Antibody Fv design against a bacterial cysteine methyltransferase

The target was a cysteine methyltransferase from the Terrabacteria group, possibly one domain of a larger protein.

Target sequence: MAEIIDRIRDIPVGSVQTYGDIDPAAPRLVGRVLATTHEGLPWHRVIRANGTIPKGQRQRELLLEEGVPMRGDRVDLDRARA

The site comprised helical residues W43 to R45, a charged helical stretch from Q57 to E66, and loop residues V13 and E39 to P42. All structures and binding effects described here, however plausible, were computed rather than measured.

Starting Fv, numbered sequentially along each chain: VH: EVQLQQSGPELVQPGASVKISCKTSGYTFTIYFLHWVKQSHGKSLEWIGGINPQIGNTSYKQSFKDKATLTVDKSSSTAYMELNSLTSEDSAVYYCATIGLAYWGQGTLVTVSA VL: DILLTQSPAILSVSPGERVSFSCRASQSIGSFLHWFQQRINGSPRLLIEYATNLESGIPSRFSGSGSGTDFTLTINSVESEDIADYYCQQAGQLPKTFGSGTKLEIK

Predicted starting complex, target first:
Amino acid sequence: MAEIIDRIRDIPVGSVQTYGDIDPAAPRLVGRVLATTHEGLPWHRVIRANGTIPKGQRQRELLLEEGVPMRGDRVDLDRARA
Amino acid sequence: EVQLQQSGPELVQPGASVKISCKTSGYTFTIYFLHWVKQSHGKSLEWIGGINPQIGNTSYKQSFKDKATLTVDKSSSTAYMELNSLTSEDSAVYYCATIGLAYWGQGTLVTVSA
Amino acid sequence: DILLTQSPAILSVSPGERVSFSCRASQSIGSFLHWFQQRINGSPRLLIEYATNLESGIPSRFSGSGSGTDFTLTINSVESEDIADYYCQQAGQLPKTFGSGTKLEIK
Repeated sequence: MAEIIDRIRDIPVGSVQTYGDIDPAAPRLVGRVLATTHEGLPWHRVIRANGTIPKGQRQRELLLEEGVPMRGDRVDLDRARA
Repeated sequence: EVQLQQSGPELVQPGASVKISCKTSGYTFTIYFLHWVKQSHGKSLEWIGGINPQIGNTSYKQSFKDKATLTVDKSSSTAYMELNSLTSEDSAVYYCATIGLAYWGQGTLVTVSA
Repeated sequence: DILLTQSPAILSVSPGERVSFSCRASQSIGSFLHWFQQRINGSPRLLIEYATNLESGIPSRFSGSGSGTDFTLTINSVESEDIADYYCQQAGQLPKTFGSGTKLEIK
């Protein structure tokens, strides 16, 4: 729990990580932490393994503001992965 | 409740500088870009730029790169915009906004006397 | 930079009429368009995000439609409190840009 929170908090501006990057053993737990934590985490920097954006249009807008590389509607993981 | 509280109106002379503040509360200041928007009297809105408070990196509209300087103070959750070399063209209401442009301050009127 | 063209500049209608605001983007922005209301002496207020999504607390008489380059804000039955300027704003790329606005007046 605390290690997942720390890993999310530490994702740099302009970069992303996938759920599996954060916790390879329990990627679903990462989703649960994002849904239930009180802390303001950079939730928008957490994306799916195929580069799709789980939280929709607001997540994409916030990533664009940070200069995250995009490939169409998906994050360009090869360039954006922290 | 997300709140952005801006500093009060400014009356300044041409050629001077002014620094406007935007104090935030109700969300985690360091996560989201804080944006500044200009509205000249009777005219549309112009995005000036934004700053990420975590590391201080900025993005500016090209026309404002030499006019505006954005900074933050993380300890007080406050963003600042400094406008330099003021002319009558800089007379406007200036807004801060965040989480994209979902939440806005009340605006700061800057009047350049000429 | 993406240019947003709003038309008309002024809409003058009677209470209870249906009114539509047009916003056209100079290139496709998908659904990344927001609508704002600004009353006299007020800050911009988010009405519709992502072309069609009504912001919480906004009356249901407001709706948005469109995608790509052509977008519409509609007020189904205008009320006197709707007197304001209305702006579209694109969030598809930086710099963020706004339309020139449409002023809504009541006859």

Each step edited the current lead, initially this Fv, and was ranked against it.

Step 1 combined heavy-chain Y32D in CDR-H1 with light-chain Y50M in CDR-L2, and ranked far lower. Heavy-chain Y32 had hydrogen-bonded to target W43 and packed against L62. Light-chain Y50 had lain along target Q57, R58 and E61, hydrogen-bonding to E61 and the R58 backbone. The variant could not be placed reliably, perhaps because neither replacement offered a ring with a polar tip.

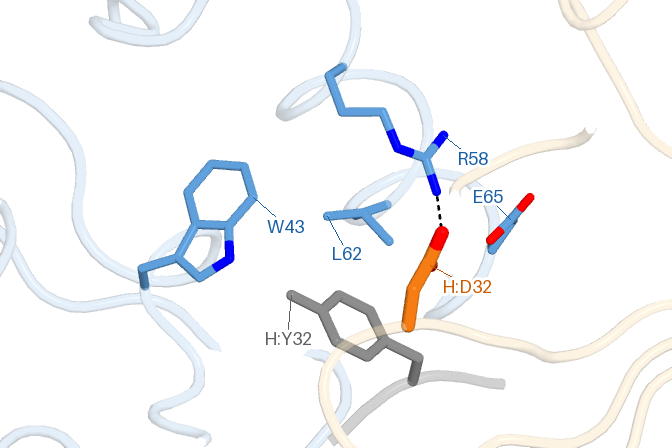
Heavy-chain Y32D near target W43, R58, L62 and E65, with the old side chain gray, the new one orange and target residues blue. Dashes in these pictures mark polar contacts in a single prediction; the description keeps to bonds found in a majority of the models.

Step 2, heavy-chain Y32V with light-chain Y50R, also ranked far lower. Again no trustworthy binding arrangement emerged. Valine was probably too short to replace tyrosine, and arginine brought positive charge toward target R58. Since both steps changed both tyrosines, their individual importance remained unresolved.

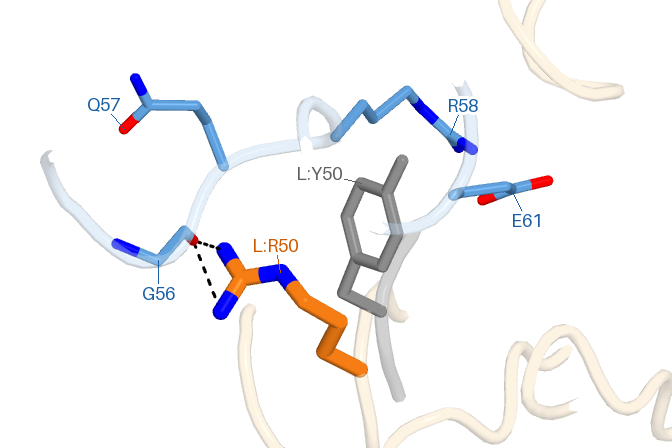
Light-chain Y50R near target G56, Q57, R58 and E61.

Heavy-chain F33I and light-chain F32S, in step 3, ranked about level with the current lead and were not kept. Isoleucine preserved the phenylalanine's packing on target E65 and E66, while serine gave up the CDR-L1 contacts with Q57 and R60. Elsewhere, the heavy-chain I31 backbone gained a hydrogen bond to target R45 and heavy-chain Y32 met H44, possibly offsetting that loss.

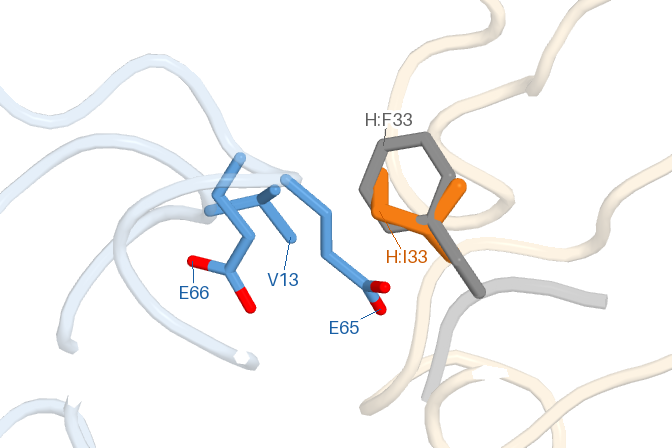
Heavy-chain F33I beside target V13, E65 and E66.

Step 4 paired heavy-chain G100H in CDR-H3 with light-chain K96N in CDR-L3, and the design ranked far lower. The glycine had only grazed target E61, L62 and E65, whereas the lysine had formed salt bridges with both glutamates. No dependable pose remained. Losing the positive charge was a likely cause, though histidine may also have crowded the helix.

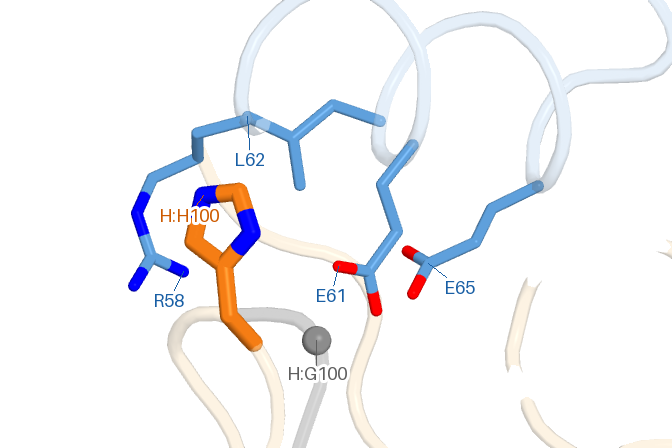
Heavy-chain G100H, overlaid on the earlier design's pose, with target R58, E61, L62 and E65.

In step 5, heavy-chain F33N and I99V with light-chain F32V ranked lower. The asparagine traded packing on target E65 and E66 for a hydrogen bond to the E65 backbone. Heavy-chain position 99 lost its backbone hydrogen bond to target R58, and the light-chain valine only brushed Q57 and E61. Light-chain S31 also lost its bond to target Q57, and Y50 its packing on E61, suggesting a generally looser fit.

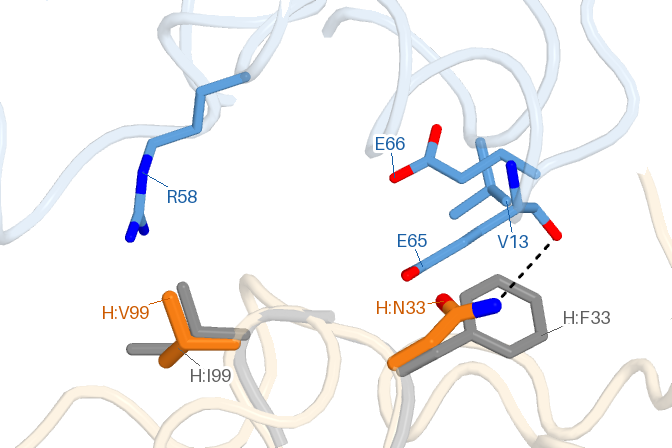
Heavy-chain F33N and I99V with target V13, R58, E65 and E66.

The light-chain pair F32Y and L94I ranked lower in step 6. Tyrosine kept the packing on target Q57 and R60, and isoleucine settled against E65, which leucine had scarcely reached. The heavy chain even gained contacts with target V13, H44 and R45. Only the lost hydrogen bond from light-chain S31 to target Q57 pointed downward, so the contacts explained little.

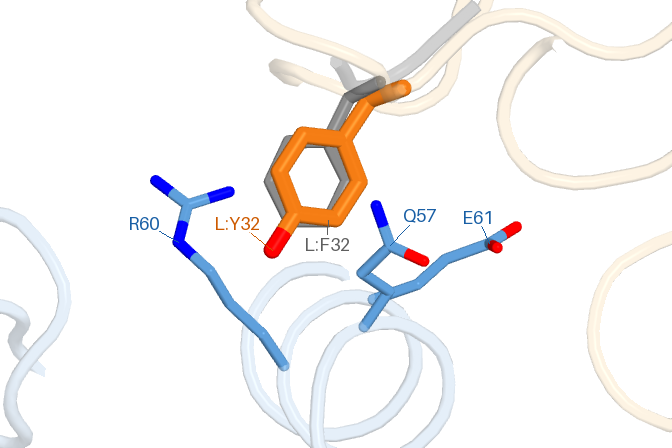
Light-chain F32Y against target Q57, R60 and E61.

Step 7 introduced heavy-chain I31L and G100S, which ranked higher and became the current lead. Leucine covered target G40, L41 and P42 just as isoleucine had. Serine turned the glycine's glancing contact into packing on target E61 and a hydrogen bond to E65. A small hydroxyl group plausibly suited this spot by engaging a carboxylate without needing much room.

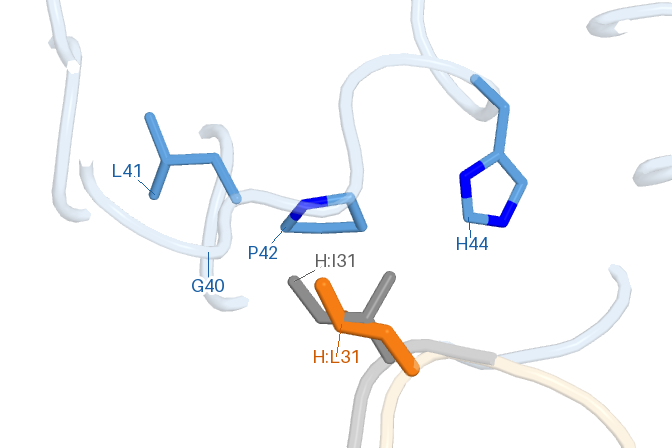
Heavy-chain I31L beside target G40, L41, P42 and H44.

With heavy-chain S100F and light-chain framework edit E49Q, step 8 ranked far lower. Phenylalanine packed on target R58, E61 and L62 but gave up the hydrogen bond to E65, while glutamine reduced a salt bridge with R58 to a hydrogen bond. Heavy-chain L31 lost target L41 and P42, and heavy-chain Y32 lost L62, as though the ring had pushed CDR-H1 away. The lost charge may have contributed too.

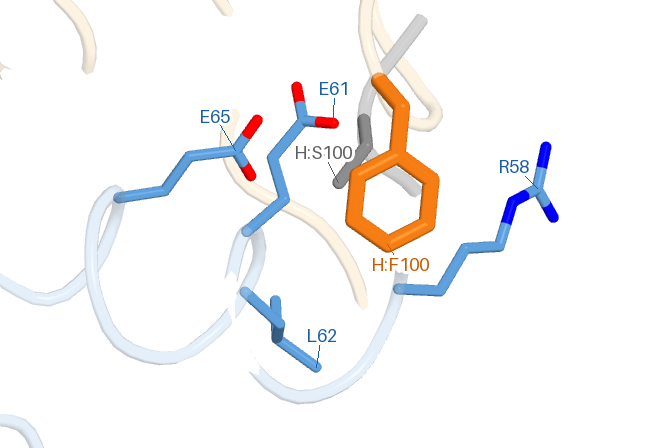
Heavy-chain S100F among target R58, E61, L62 and E65.

Step 9 made heavy-chain Y32F and H35E together with light-chain S31T, and ranked far lower. The tyrosine had rested on target L62, the histidine had hydrogen-bonded to E65, and the serine to Q57. The variant found no convincing placement. Setting a glutamate opposite target E65 was the likeliest problem, although removal of the tyrosine hydroxyl could not be excluded.

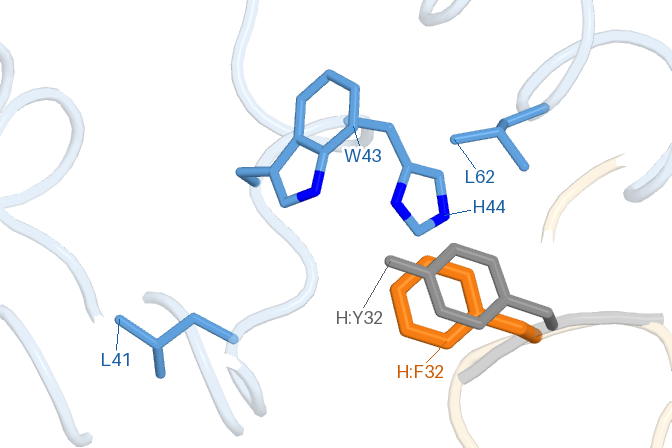
Heavy-chain Y32F near target L41, W43, H44 and L62.

Heavy-chain L31I and N52A left the ranking essentially unchanged in step 10, and the current lead stayed. Isoleucine held the same target loop, alanine still packed on target V13 as asparagine had, and heavy-chain T28 picked up G40. This hinted that serine had supplied the gain in step 7, though the accompanying CDR-H2 edit prevented a clean test.

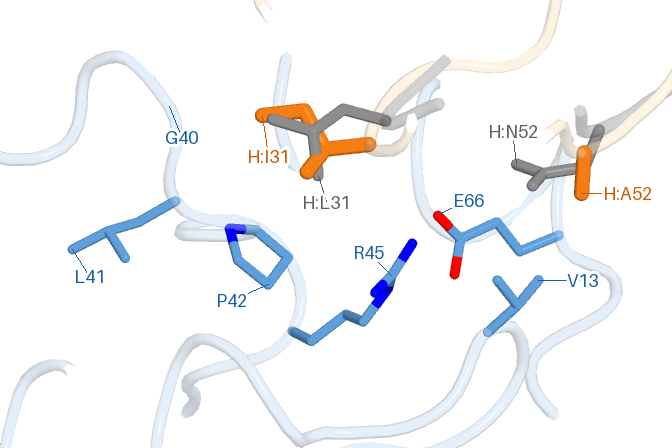
Heavy-chain L31I and N52A with target V13, G40, L41, P42, R45 and E66.

Step 11 brought together heavy-chain G56S and light-chain S31T and F32M, ranked higher, and was carried forward. Heavy-chain position 56 made no lasting target contact before or after. Threonine kept the hydrogen bond to target Q57, making it an unlikely culprit in step 9. Methionine retained packing on target Q57 and R60 and added E61, perhaps because a flexible chain fitted well along these long side chains. No edit could be credited alone.

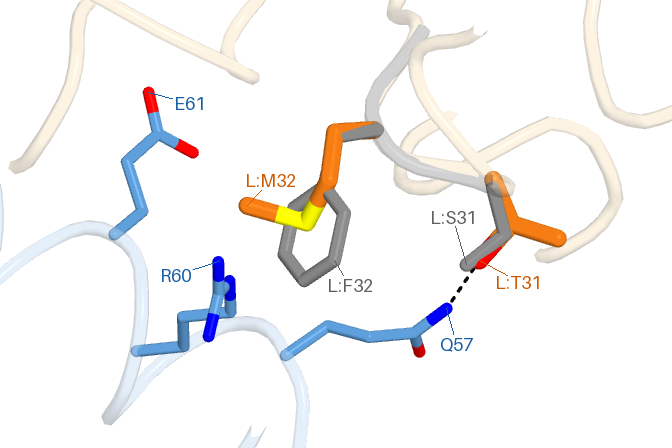
Light-chain F32M and S31T beside target Q57, R60 and E61.

Heavy-chain N57Q and A102K ranked higher in step 12, and both joined the current lead. Neither original residue had made steady contact. The longer CDR-H2 glutamine just reached target V13 and E66, while the CDR-H3 lysine sat near target R58, a like charge that would normally be unfavorable. These contacts did not account for the gain.

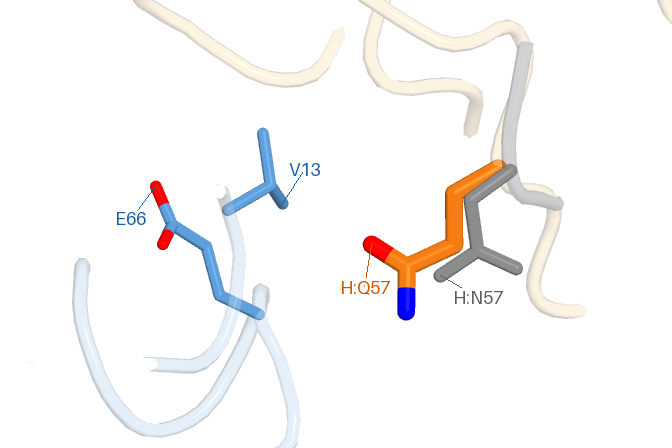
Heavy-chain N57Q near target V13 and E66.

Step 13, heavy-chain F33K and H35K, ranked far lower. The lysine at position 35 replaced histidine's hydrogen bond and packing with a salt bridge to target E65, but that at 33 hardly reached E65 and lost E66. Despite gains at light-chain Y50 and K96, heavy-chain I99 lost its bond to target R58 and light-chain M32 left R60. Clustering lysines near light-chain K96 may have cost more in repulsion and desolvation than the salt bridge returned.

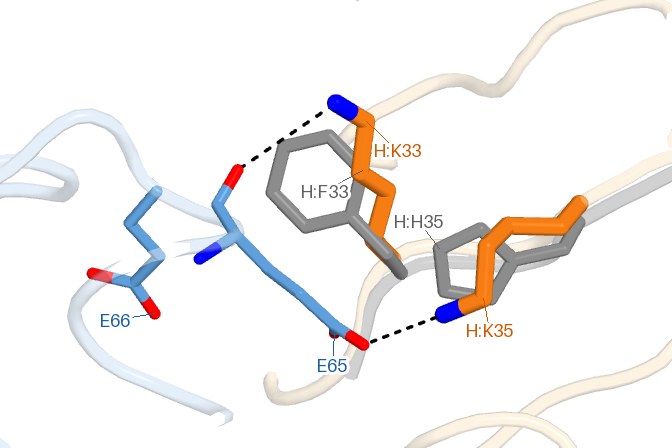
Heavy-chain F33K and H35K facing target E65 and E66.

The design with light-chain E49Y and Y50T ranked lower in step 14. The new tyrosine only skimmed target R58, so the salt bridge disappeared. Threonine kept packing on target Q57 but lost R58 and the hydrogen bonds to E61 and the Q57 backbone. Light-chain H34 gained packing on target E61, while T31 lost its bond to Q57. A ring moved one position along apparently could not replace the original pair.

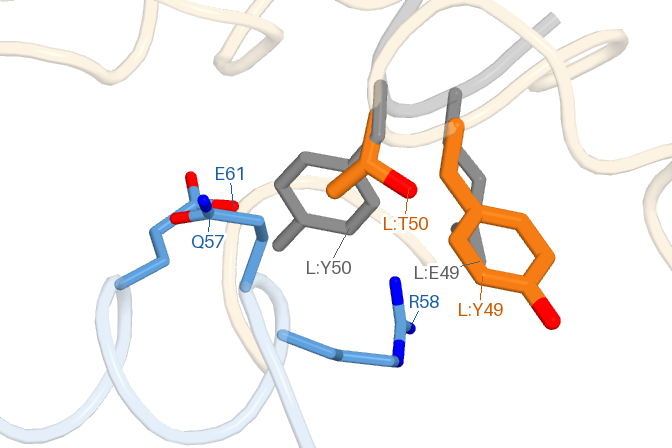
Light-chain Y50T and E49Y beside target Q57, R58 and E61.

Step 15 combined heavy-chain F33A and Q54A with light-chain L94E, and ranked lower. The alanines left only faint contact where phenylalanine had covered target E65 and E66 and glutamine had covered V13. The glutamate, like the leucine before it, stayed marginal to target L64 and E65, but brought negative charge to an acidic patch. Hydrogen bonds from heavy-chain Y32 to target W43 and light-chain Y50 to the Q57 backbone also vanished, consistent with a loosened interface.

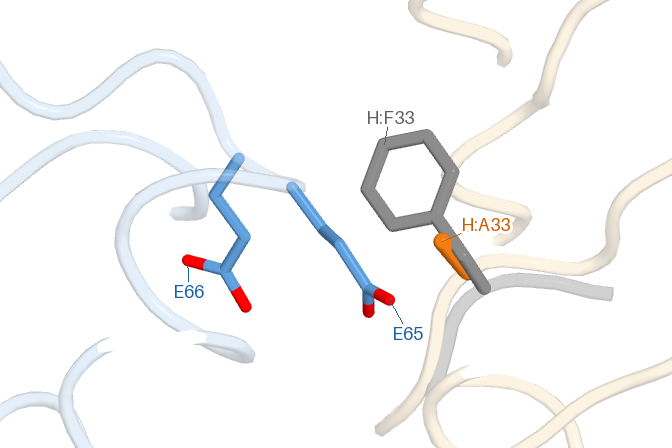
Heavy-chain F33A near target E65 and E66.

The best design overall came from step 12, carrying heavy-chain I31L, G56S, N57Q, G100S and A102K with light-chain S31T and F32M. It ranked far higher than the start, and its predicted interface was moderately confident.

Final Fv: VH: EVQLQQSGPELVQPGASVKISCKTSGYTFTLYFLHWVKQSHGKSLEWIGGINPQISQTSYKQSFKDKATLTVDKSSSTAYMELNSLTSEDSAVYYCATISLKYWGQGTLVTVSA VL: DILLTQSPAILSVSPGERVSFSCRASQSIGTMLHWFQQRINGSPRLLIEYATNLESGIPSRFSGSGSGTDFTLTINSVESEDIADYYCQQAGQLPKTFGSGTKLEIK

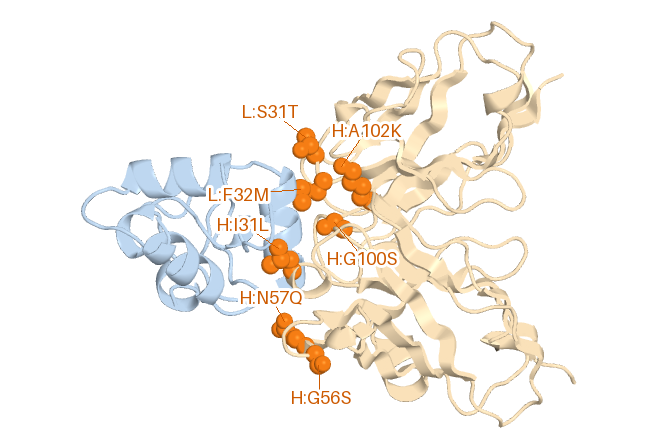
The final complex, with the target pale blue, the binder pale orange and side chains that differ from the start as orange spheres.

The predictions favored a binder centered on target E61 and E65, meeting them with positively charged light-chain K96 and hydrogen bonds from light-chain H34 and heavy-chain H35 and S100. Target R58 was best met by acidic light-chain E49 and the heavy-chain I99 backbone, and Q57 by a small hydroxyl residue at light-chain 31. Tyrosines at heavy-chain 32 and light-chain 50 supplied both packing and hydrogen bonds. Sizable hydrophobic side chains suited heavy-chain 31 and 33, while methionine fitted the more tolerant light-chain 32 and CDR-H2 covered target V13.

The predictions disfavored designs that replaced either tyrosine, removed either salt-bridging charge, put a ring at heavy-chain 100, or added acids or clustered lysines near target E65. Because edits always came in groups, these preferences remained inferences about each position.